Mutations in a Minibinder Directed at an RNA Polymerase Sigma Factor

The target was an RNA polymerase sigma factor from the Parcubacteria group, possibly a single domain of it.

Target sequence: MAEAGSSSSDFLKLLSKIANGDKSKAEQLVSDYKDFILEEAKRCKAKYQRKYEVWCELSLDDLFAEGVVGLLQAVKDVGYWNKFSDCVRKMIKEKILAAIIREIDFKAFNSRLKEELAAYRKVRARLFRKLRRSPTIAELVKATKLSSDKVEQLEKLHQIAMDYEYE

Starting binder sequence: MYRRARRRLRRLGFSESNIEFIIRVLDIKAGYPDALARRLRRWLDTLREDSRAYRNLRRLLRNPDEFREVYFEFLDEAYP

The predicted pose of the binder on its target:
Amino acid sequence: MAEAGSSSSDFLKLLSKIANGDKSKAEQLVSDYKDFILEEAKRCKAKYQRKYEVWCELSLDDLFAEGVVGLLQAVKDVGYWNKFSDCVRKMIKEKILAAIIREIDFKAFNSRLKEELAAYRKVRARLFRKLRRSPTIAELVKATKLSSDKVEQLEKLHQIAMDYEYE
Amino acid sequence: MYRRARRRLRRLGFSESNIEFIIRVLDIKAGYPDALARRLRRWLDTLREDSRAYRNLRRLLRNPDEFREVYFEFLDEAYP
């Protein structure tokens, strides 16, 4: 593709061909960055699972694919040829990191919701025991100190969970 | 571990495996007596009419005062 001892102009022509859909050149570029993308995926996954204390369900293959998206998007932003390897490495890292953070935020949200539901169940059952009847939404709002919208959300979720838990 | 509720279920003649099932349903349906009654009646419908579980469950479901005592003994222990 590029000439031996080629200038930055030759490298820009390569990137232009890839941006215009040259599959062979795109595959070669991905192959050139394969070890970097894989190592960055491993490093980021381990670091952020440890930092947030949450298991990231994305596989290394999933993160590799995100890194490839970053690589090919950097090609379309050609105009940084003097620092292409640095720019593309940053974009690869950013795509991998964004995918990990999105997955971790989803899991942290689900874990928090489960804790809220468990607390709601206890308050509602205790209130039912004291009242000897189903509590009203207003009584639940007062007892839980949650908004009425939140109480309605948790009641719907509890009904669903109750329907799935039996022998 | 719900000692009073379990003792009452034993007095009513339930086997230990039946007691474990009933306790699980009581916990899942805590604070929802209509859902509890529906679940236990569904279980009754699956049992052989000549089984010990059928006779004891039918007796319990037909005796509202006894059913209520089991239910609130469980709630008192599980959700003080």

All structures and outcomes described here were computed, and none was measured experimentally.

1. The first step combined Arg24Asn, Pro33Arg and Pro80Leu in the binder. Arg24 had grazed the target's Tyr166 and Glu167, Pro33 had rested on its Phe128, and the Pro80 backbone had hydrogen-bonded to its Arg126. With these mutations in place, the binder was predicted to fall far below the parent sequence, here the starting design. No reliable complex emerged, and no single mutation could be blamed.

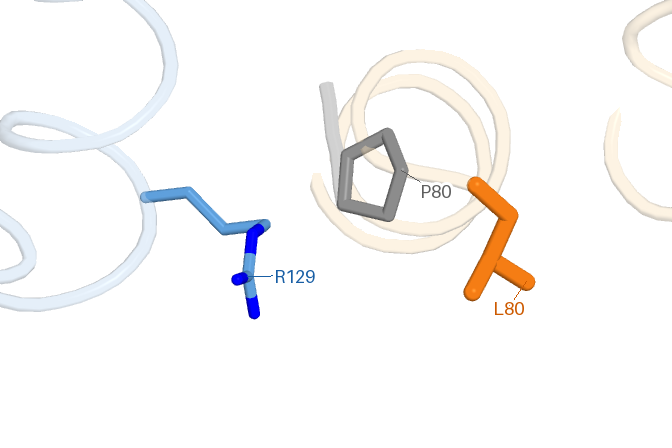
Pro80Leu near target Arg129, overlaid on the parent's pose, with the old side chain gray, the new one orange and the target blue. Dashes in these pictures mark polar contacts in a single prediction; a bond that most other predictions lack is treated as absent in the text.

2. Ile28Phe altered a residue in binder helix 2 that had touched only target Met162. It strengthened predicted binding, and the variant became the parent sequence. Phe28 lay against the target's His158, Ala161, Met162, Glu165 and Tyr166 and made a backbone hydrogen bond to His158, while binder Tyr79 gained a hydrogen bond to target Arg121. The larger ring probably covered surface that isoleucine could not reach.

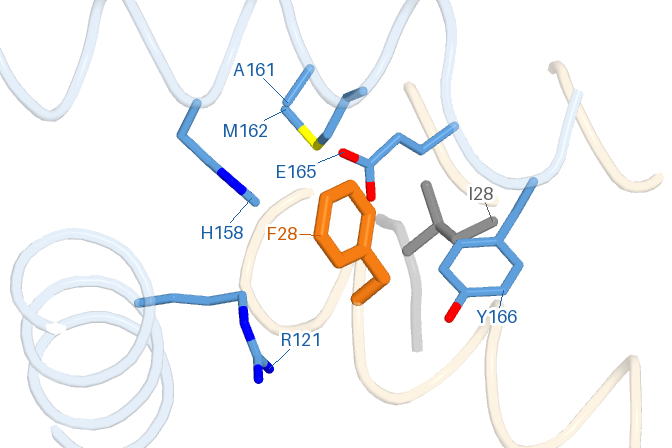
Ile28Phe among target Arg121, His158, Ala161, Met162, Glu165 and Tyr166.

3. Tyr32Asp replaced a binder loop residue that had hydrogen-bonded to target Arg124 and Glu155 and also lain against His158 and Met162. The variant was a far worse predicted binder than the parent sequence and could not be placed with confidence. Aspartate presumably lacked the ring's reach and brought a negative charge near target Glu155.

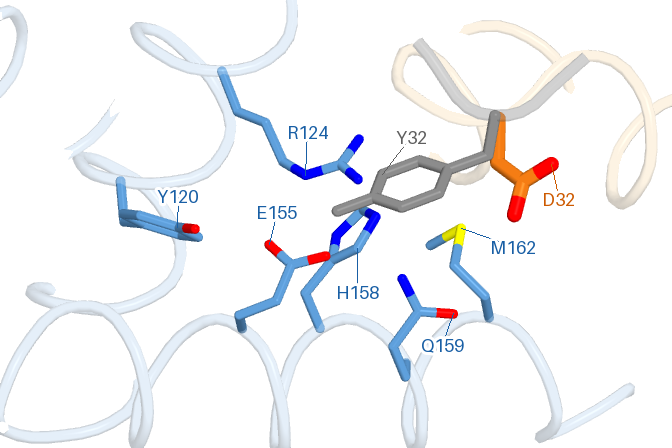
Tyr32Asp with target Arg124, Glu155, His158 and Met162.

4. Phe21Leu and Lys29Arg, in binder helix 2, accompanied Arg62Ser in helix 4. Phe21 had touched target Tyr166, Lys29 had bonded to the target's Met162 backbone and Glu167, and Arg62 had no lasting partner. Binding was expected to be better, and all three were carried forward. Arg29 kept the lysine's interactions and also leaned on Glu167, whereas Leu21 and Ser62 made no stable contact. Binder Phe28, Ala35 and Arg39 gained contact with target Glu167, Met162 and Glu165, respectively, although some helix 2 contacts with Glu165 and Tyr166 lapsed. The target's tail may have settled more favorably, but no mutation was isolated.

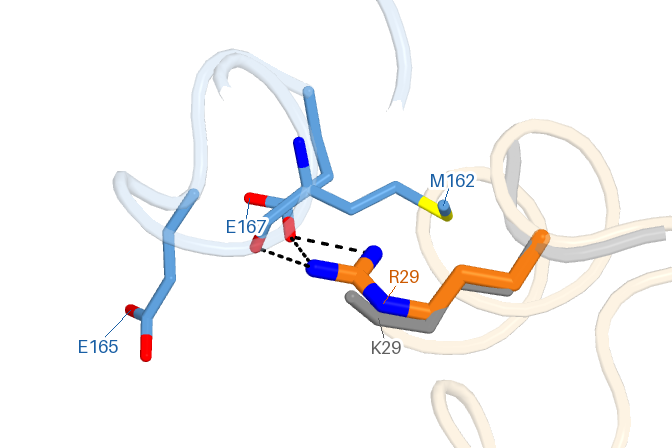
Lys29Arg with target Met162, Glu165 and Glu167.

5. Phe28Tyr, Arg29Glu and Arg39Ala came next. Phe28 had contacted target Arg121 and the patch from His158 to Glu167, Arg29 had held target Met162 and Glu167, and Arg39, in helix 3, had formed salt bridges with target Glu165 and Glu167. On computational assessment, the binder greatly underperformed the parent sequence. Tyr28 hydrogen-bonded to the Met162 backbone, Glu29 did so to His158, and Ala39 touched Tyr166, but the arginines' salt bridges were gone. The loss of positive charge plausibly suited the acidic tail poorly.

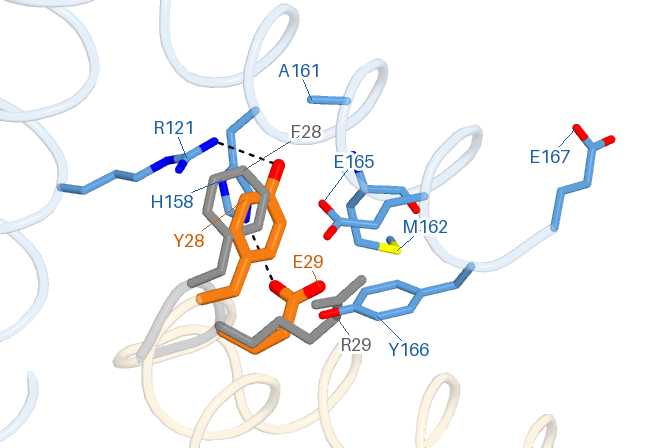
Phe28Tyr and Arg29Glu with target Arg121, His158, Met162, Tyr166 and Glu167.

6. Arg29Ala, Arg42Gln and Phe72Tyr were made together. Arg29 had engaged target Met162 and Glu167, Arg42 in helix 3 had paired with target Glu165, and Phe72 in helix 5 had lain against target Phe128 and Arg132. With these in place, the modelled binder fell far short of the parent sequence. Tyr72 kept its partners, but Ala29 only brushed Met162, Gln42 disengaged, and binder Arg39 lost its salt bridge to Glu165. A looser hold on the tail probably outweighed a new bridge between binder Arg38 and target Asp163.

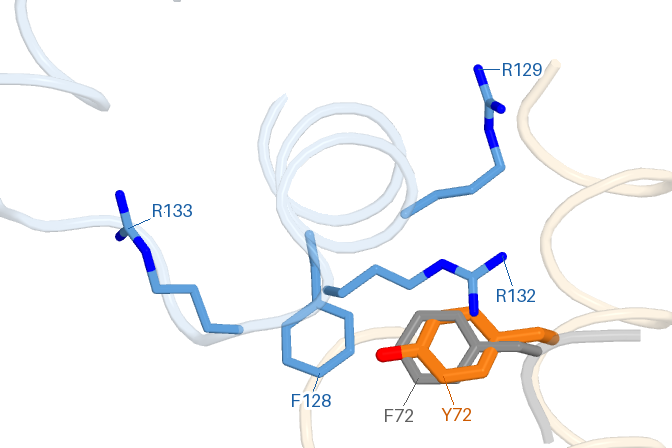
Phe72Tyr with target Phe128, Arg129, Arg132 and Arg133.

7. Arg29Phe, Ala30Phe and Tyr32Asp changed the end of binder helix 2 and the following loop. Arg29 had held target Met162 and Glu167, Ala30 had skimmed target Ala125, and Tyr32 had linked target Arg124 and Glu155. The mutations greatly weakened predicted binding and left no dependable pose. Tyr32Asp, already damaging alone, may have been sufficient.

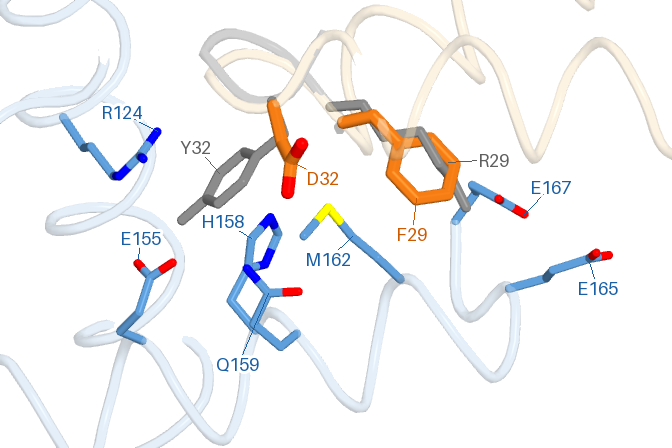
Tyr32Asp and Arg29Phe overlaid on the parent's pose, with target Arg124, Glu155, Met162 and Glu167.

8. This step joined Asp27Arg, Arg39Asn and Tyr79His. Asp27 in helix 2 had paired with target Arg121, and Arg39 with the target's tail glutamates. Tyr79, in the binder's terminal loop, had hydrogen-bonded to target Arg121 and Arg129 and lain along Lys122, Ala125 and Arg126. The variant was predicted to be a far worse binder than the parent sequence, and its placement was uncertain. Lost salt bridges and repulsion between Arg27 and target Arg121 may have contributed.

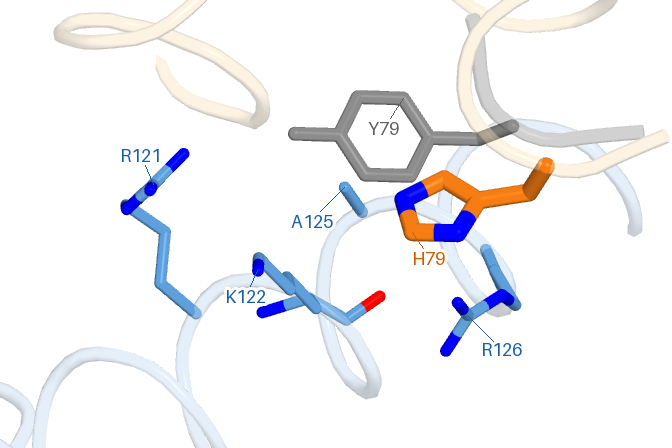
Tyr79His overlaid on the parent's pose, with target Arg121, Lys122, Ala125 and Arg126.

9. Gly31Leu, Phe72Ile and Tyr79Gln followed. The backbone of loop residue Gly31 had hydrogen-bonded to target Arg124, Phe72 had covered target Phe128 and Arg132, and Tyr79 had rested around target Ala125. With these mutations, binding was expected to be far poorer. No trustworthy complex was obtained, perhaps because leucine crowded the loop or because the aromatic rings were missed.

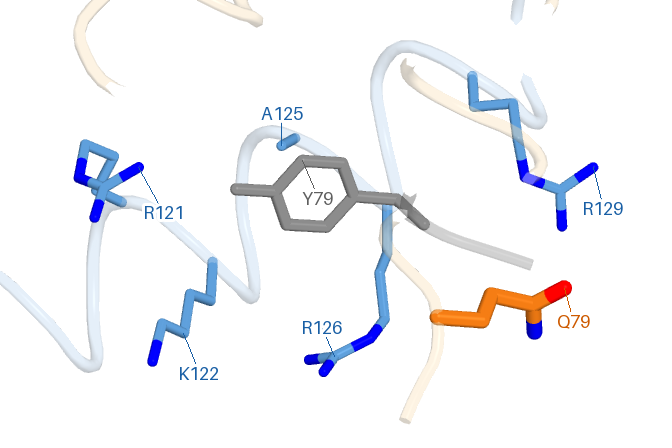
Tyr79Gln overlaid on the parent's pose, with target Arg121, Lys122, Ala125, Arg126 and Arg129.

10. Phe28Arg, Gly31Leu and Tyr79Met replaced the binder's ring beside target Met162, its glycine at target Arg124 and its ring over target Ala125. As modelled, the binder greatly underperformed the parent sequence and had no well-defined position. Arginine may have been ill suited to a partly nonpolar patch bordered by target Arg121, although its effect could not be separated from the others.

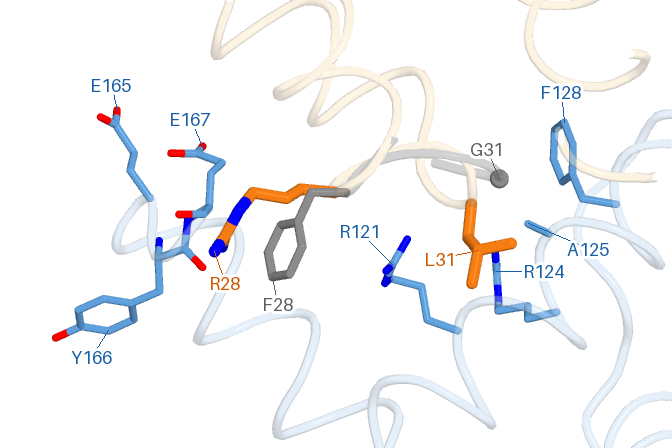
Phe28Arg and Gly31Leu overlaid on the parent's pose, with target Arg121, Arg124, Phe128 and Tyr166.

11. Arg68Leu, Phe72Met and Leu75Gln all lay in binder helix 5. Arg68 had sat near the like-charged target Arg132, Phe72 against target Phe128 and Arg132, and Leu75 against target Phe128 and Arg129. With these in place, the binder was predicted to perform far worse than the parent sequence. Leu68 made no stable contact, and Met72 and Gln75 only grazed the target. Lost packing around Phe128 apparently exceeded any benefit from relieving the repulsion.

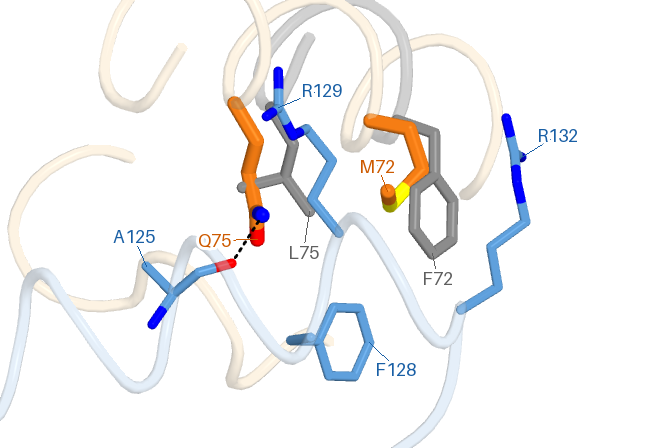
Phe72Met and Leu75Gln with target Ala125, Phe128, Arg129 and Arg132.

12. Tyr79Phe removed the hydroxyl through which the binder's terminal loop had bonded to target Arg121. It left predicted binding essentially unchanged, and the parent sequence was retained. Phe79 still lay along target Lys122, Ala125 and Arg126 and kept the backbone bond to Arg129, suggesting that the hydroxyl added little.

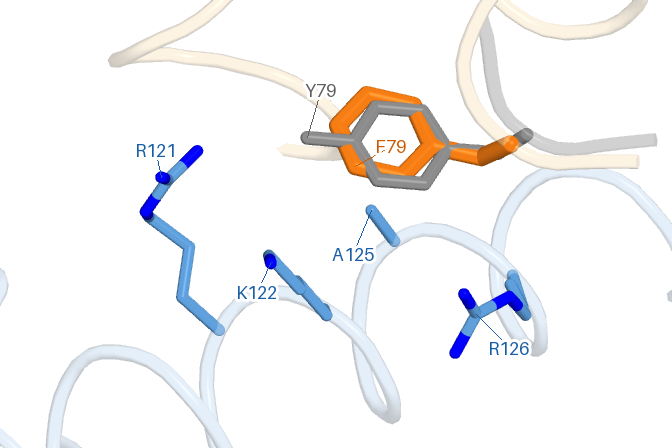
Tyr79Phe with target Arg121, Lys122, Ala125 and Arg126.

13. Arg29His, Asn63Asp and Phe72Tyr were combined. Arg29 had bonded to target Met162 and Glu167, loop residue Asn63 had no lasting partner, and Phe72 had touched target Phe128 and Arg132. The variant was a better predicted binder than the parent sequence and replaced it. His29 kept only its packing against Met162, Asp63 stayed unengaged, and Tyr72 retained the same partners. Target Arg121 lost its salt bridge to binder Asp27 and its hydrogen bond to Tyr79. These contacts did not explain the gain.

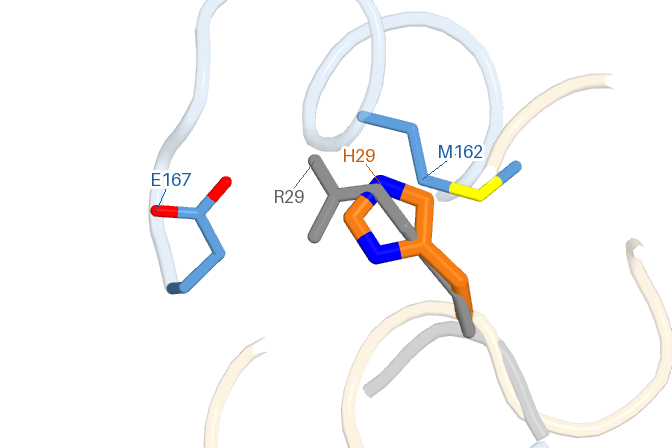
Arg29His with target Met162 and Glu167, the previous binder overlaid on the new pose.

14. Phe28Asn, Tyr32Asp and Tyr79Leu exchanged binder rings that had lain against target Met162, Arg124 and Ala125, respectively, among other residues. Binding was expected to be far poorer than with the parent sequence, and no reliable arrangement was found. This agreed with the earlier Tyr32Asp variants and so revealed little about the other two mutations.

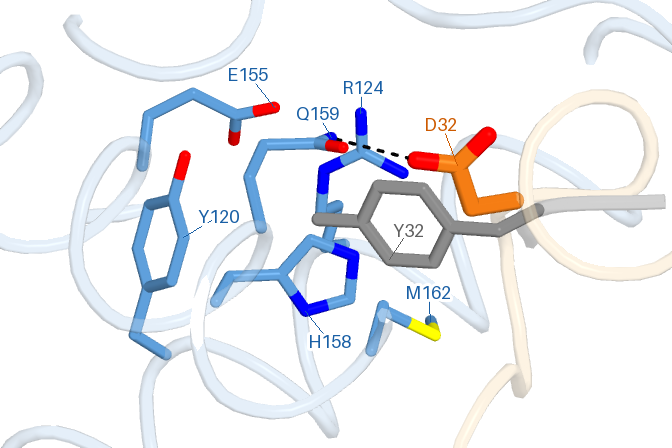
Tyr32Asp with target Tyr120, Arg124, Glu155, His158, Gln159 and Met162.

15. Ala30Trp, Arg48Leu and Arg68Ser came next. Ala30 had brushed target Arg124 and Ala125, loop residue Arg48 had no stable contact, and Arg68 had lain near target Arg132. On computational assessment, the binder fell far below the parent sequence and could not be confidently positioned. Tryptophan may have been too bulky beside the target helix, as phenylalanine may have been in step 7, but neither was tested alone.

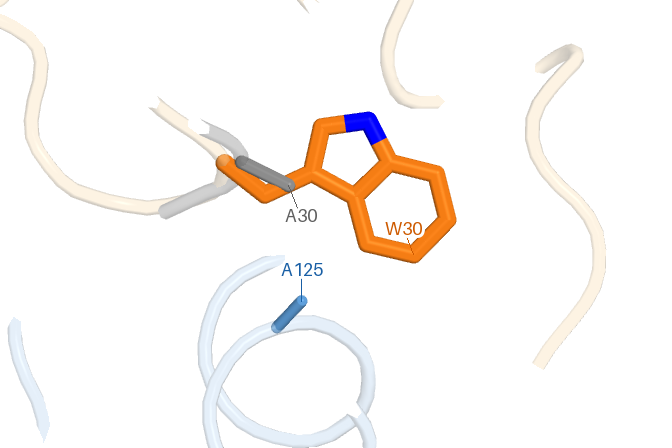
Ala30Trp beside target Ala125.

16. Arg24Thr, Phe28Asp and Gly31Glu altered binder helix 2 and the adjoining loop. Arg24 had no persistent partner, Phe28 had covered the patch around target Met162, and Gly31 had bonded to target Arg124. With these in place, the binder was predicted to trail the parent sequence by a wide margin, with no credible pose. Likely causes included exchanging the ring for a carboxylate near the acidic tail and adding a side chain at the glycine.

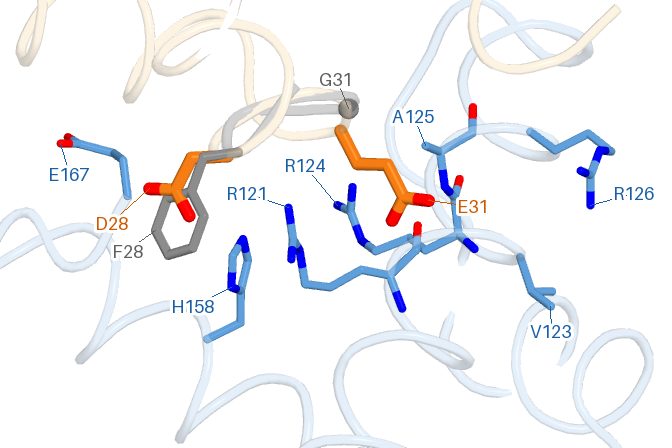
Phe28Asp and Gly31Glu overlaid on the parent's pose, with target Arg121, Arg124, His158 and Glu167.

17. Val25Ser, Arg39Ala and Arg68Lys were introduced together. Val25 in helix 2 had skimmed target Glu167, Arg39 had paired with target Glu165 and Glu167, and Arg68 had neighbored target Arg132. The mutations weakened predicted binding. Ser25 and Lys68 made no lasting contact, and Ala39 only grazed Glu165. Binder Phe28 lost its packing against target Arg121 and Glu167 but gained a backbone bond to Arg121. The missing Arg39 salt bridges were a plausible cause, consistent with steps 5 and 8.

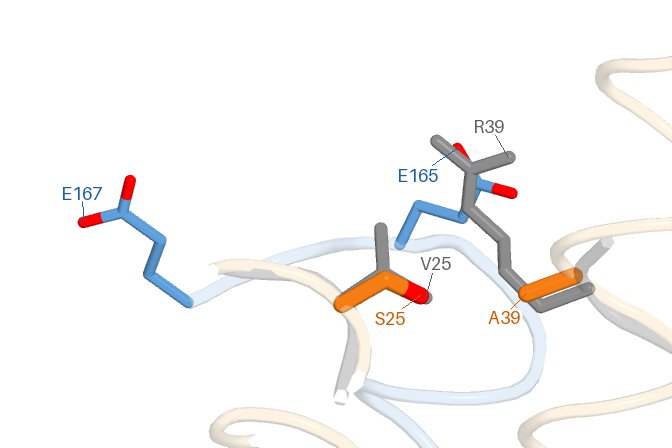
Arg39Ala and Val25Ser with target Glu165 and Glu167.

18. Phe28Ala changed the binder residue that had touched target Arg121, His158, Ala161, Met162, Tyr166 and Glu167. The variant was a far worse predicted binder than the parent sequence. Ala28 scarcely reached His158 and Met162, and binder Arg39 lost its salt bridge to Glu167. The ring therefore seemed both to fill this patch and to help position the target's tail.

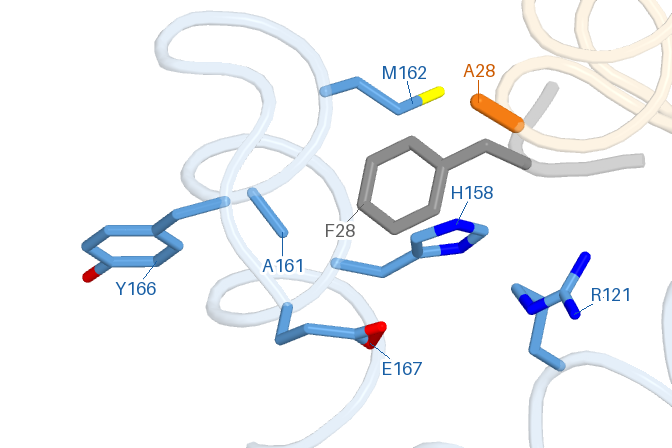
Phe28Ala with target Arg121, His158, Ala161, Met162, Tyr166 and Glu167.

The best design overall arose in step 13 and carried Phe21Leu, Ile28Phe, Lys29His, Arg62Ser, Asn63Asp and Phe72Tyr. Its interface was modelled with confidence, and it was predicted to bind far better than the starting design.

Final binder sequence: MYRRARRRLRRLGFSESNIELIIRVLDFHAGYPDALARRLRRWLDTLREDSRAYRNLRRLLSDPDEFREVYYEFLDEAYP

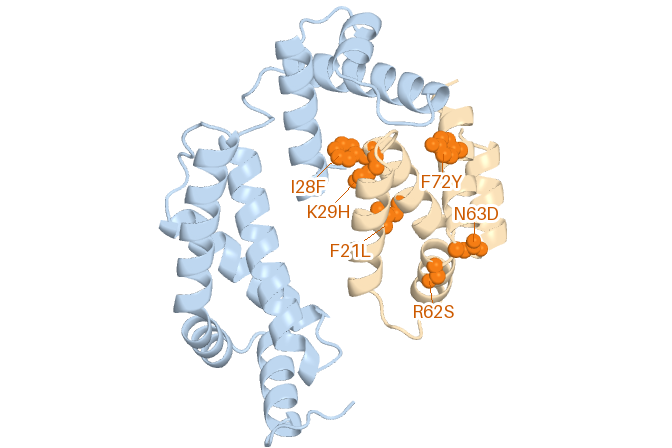
The final complex, with the target pale blue, the binder pale orange and side chains that differ from the start as orange spheres.

The predictions most clearly favored phenylalanine at binder position 28, against the target's His158, Met162 and Tyr166, and tyrosine at 32, linking its Arg124 and Glu155. At 79, either tyrosine or phenylalanine served against target Ala125 and its neighbors. Evidence from combined mutations, which was less certain, favored small residues at 30 and 31, arginines at 39 and 42 facing the target's acidic tail, and an aromatic residue at 72 with leucine at 75 over target Phe128. Position 29 accommodated lysine, arginine or histidine against target Met162. The predictions disfavored losing the ring at 28 or placing aspartate at 32 and, more tentatively, adding bulk at 30 or 31, removing positive charge from helix 3, or thinning the nonpolar face of helix 5.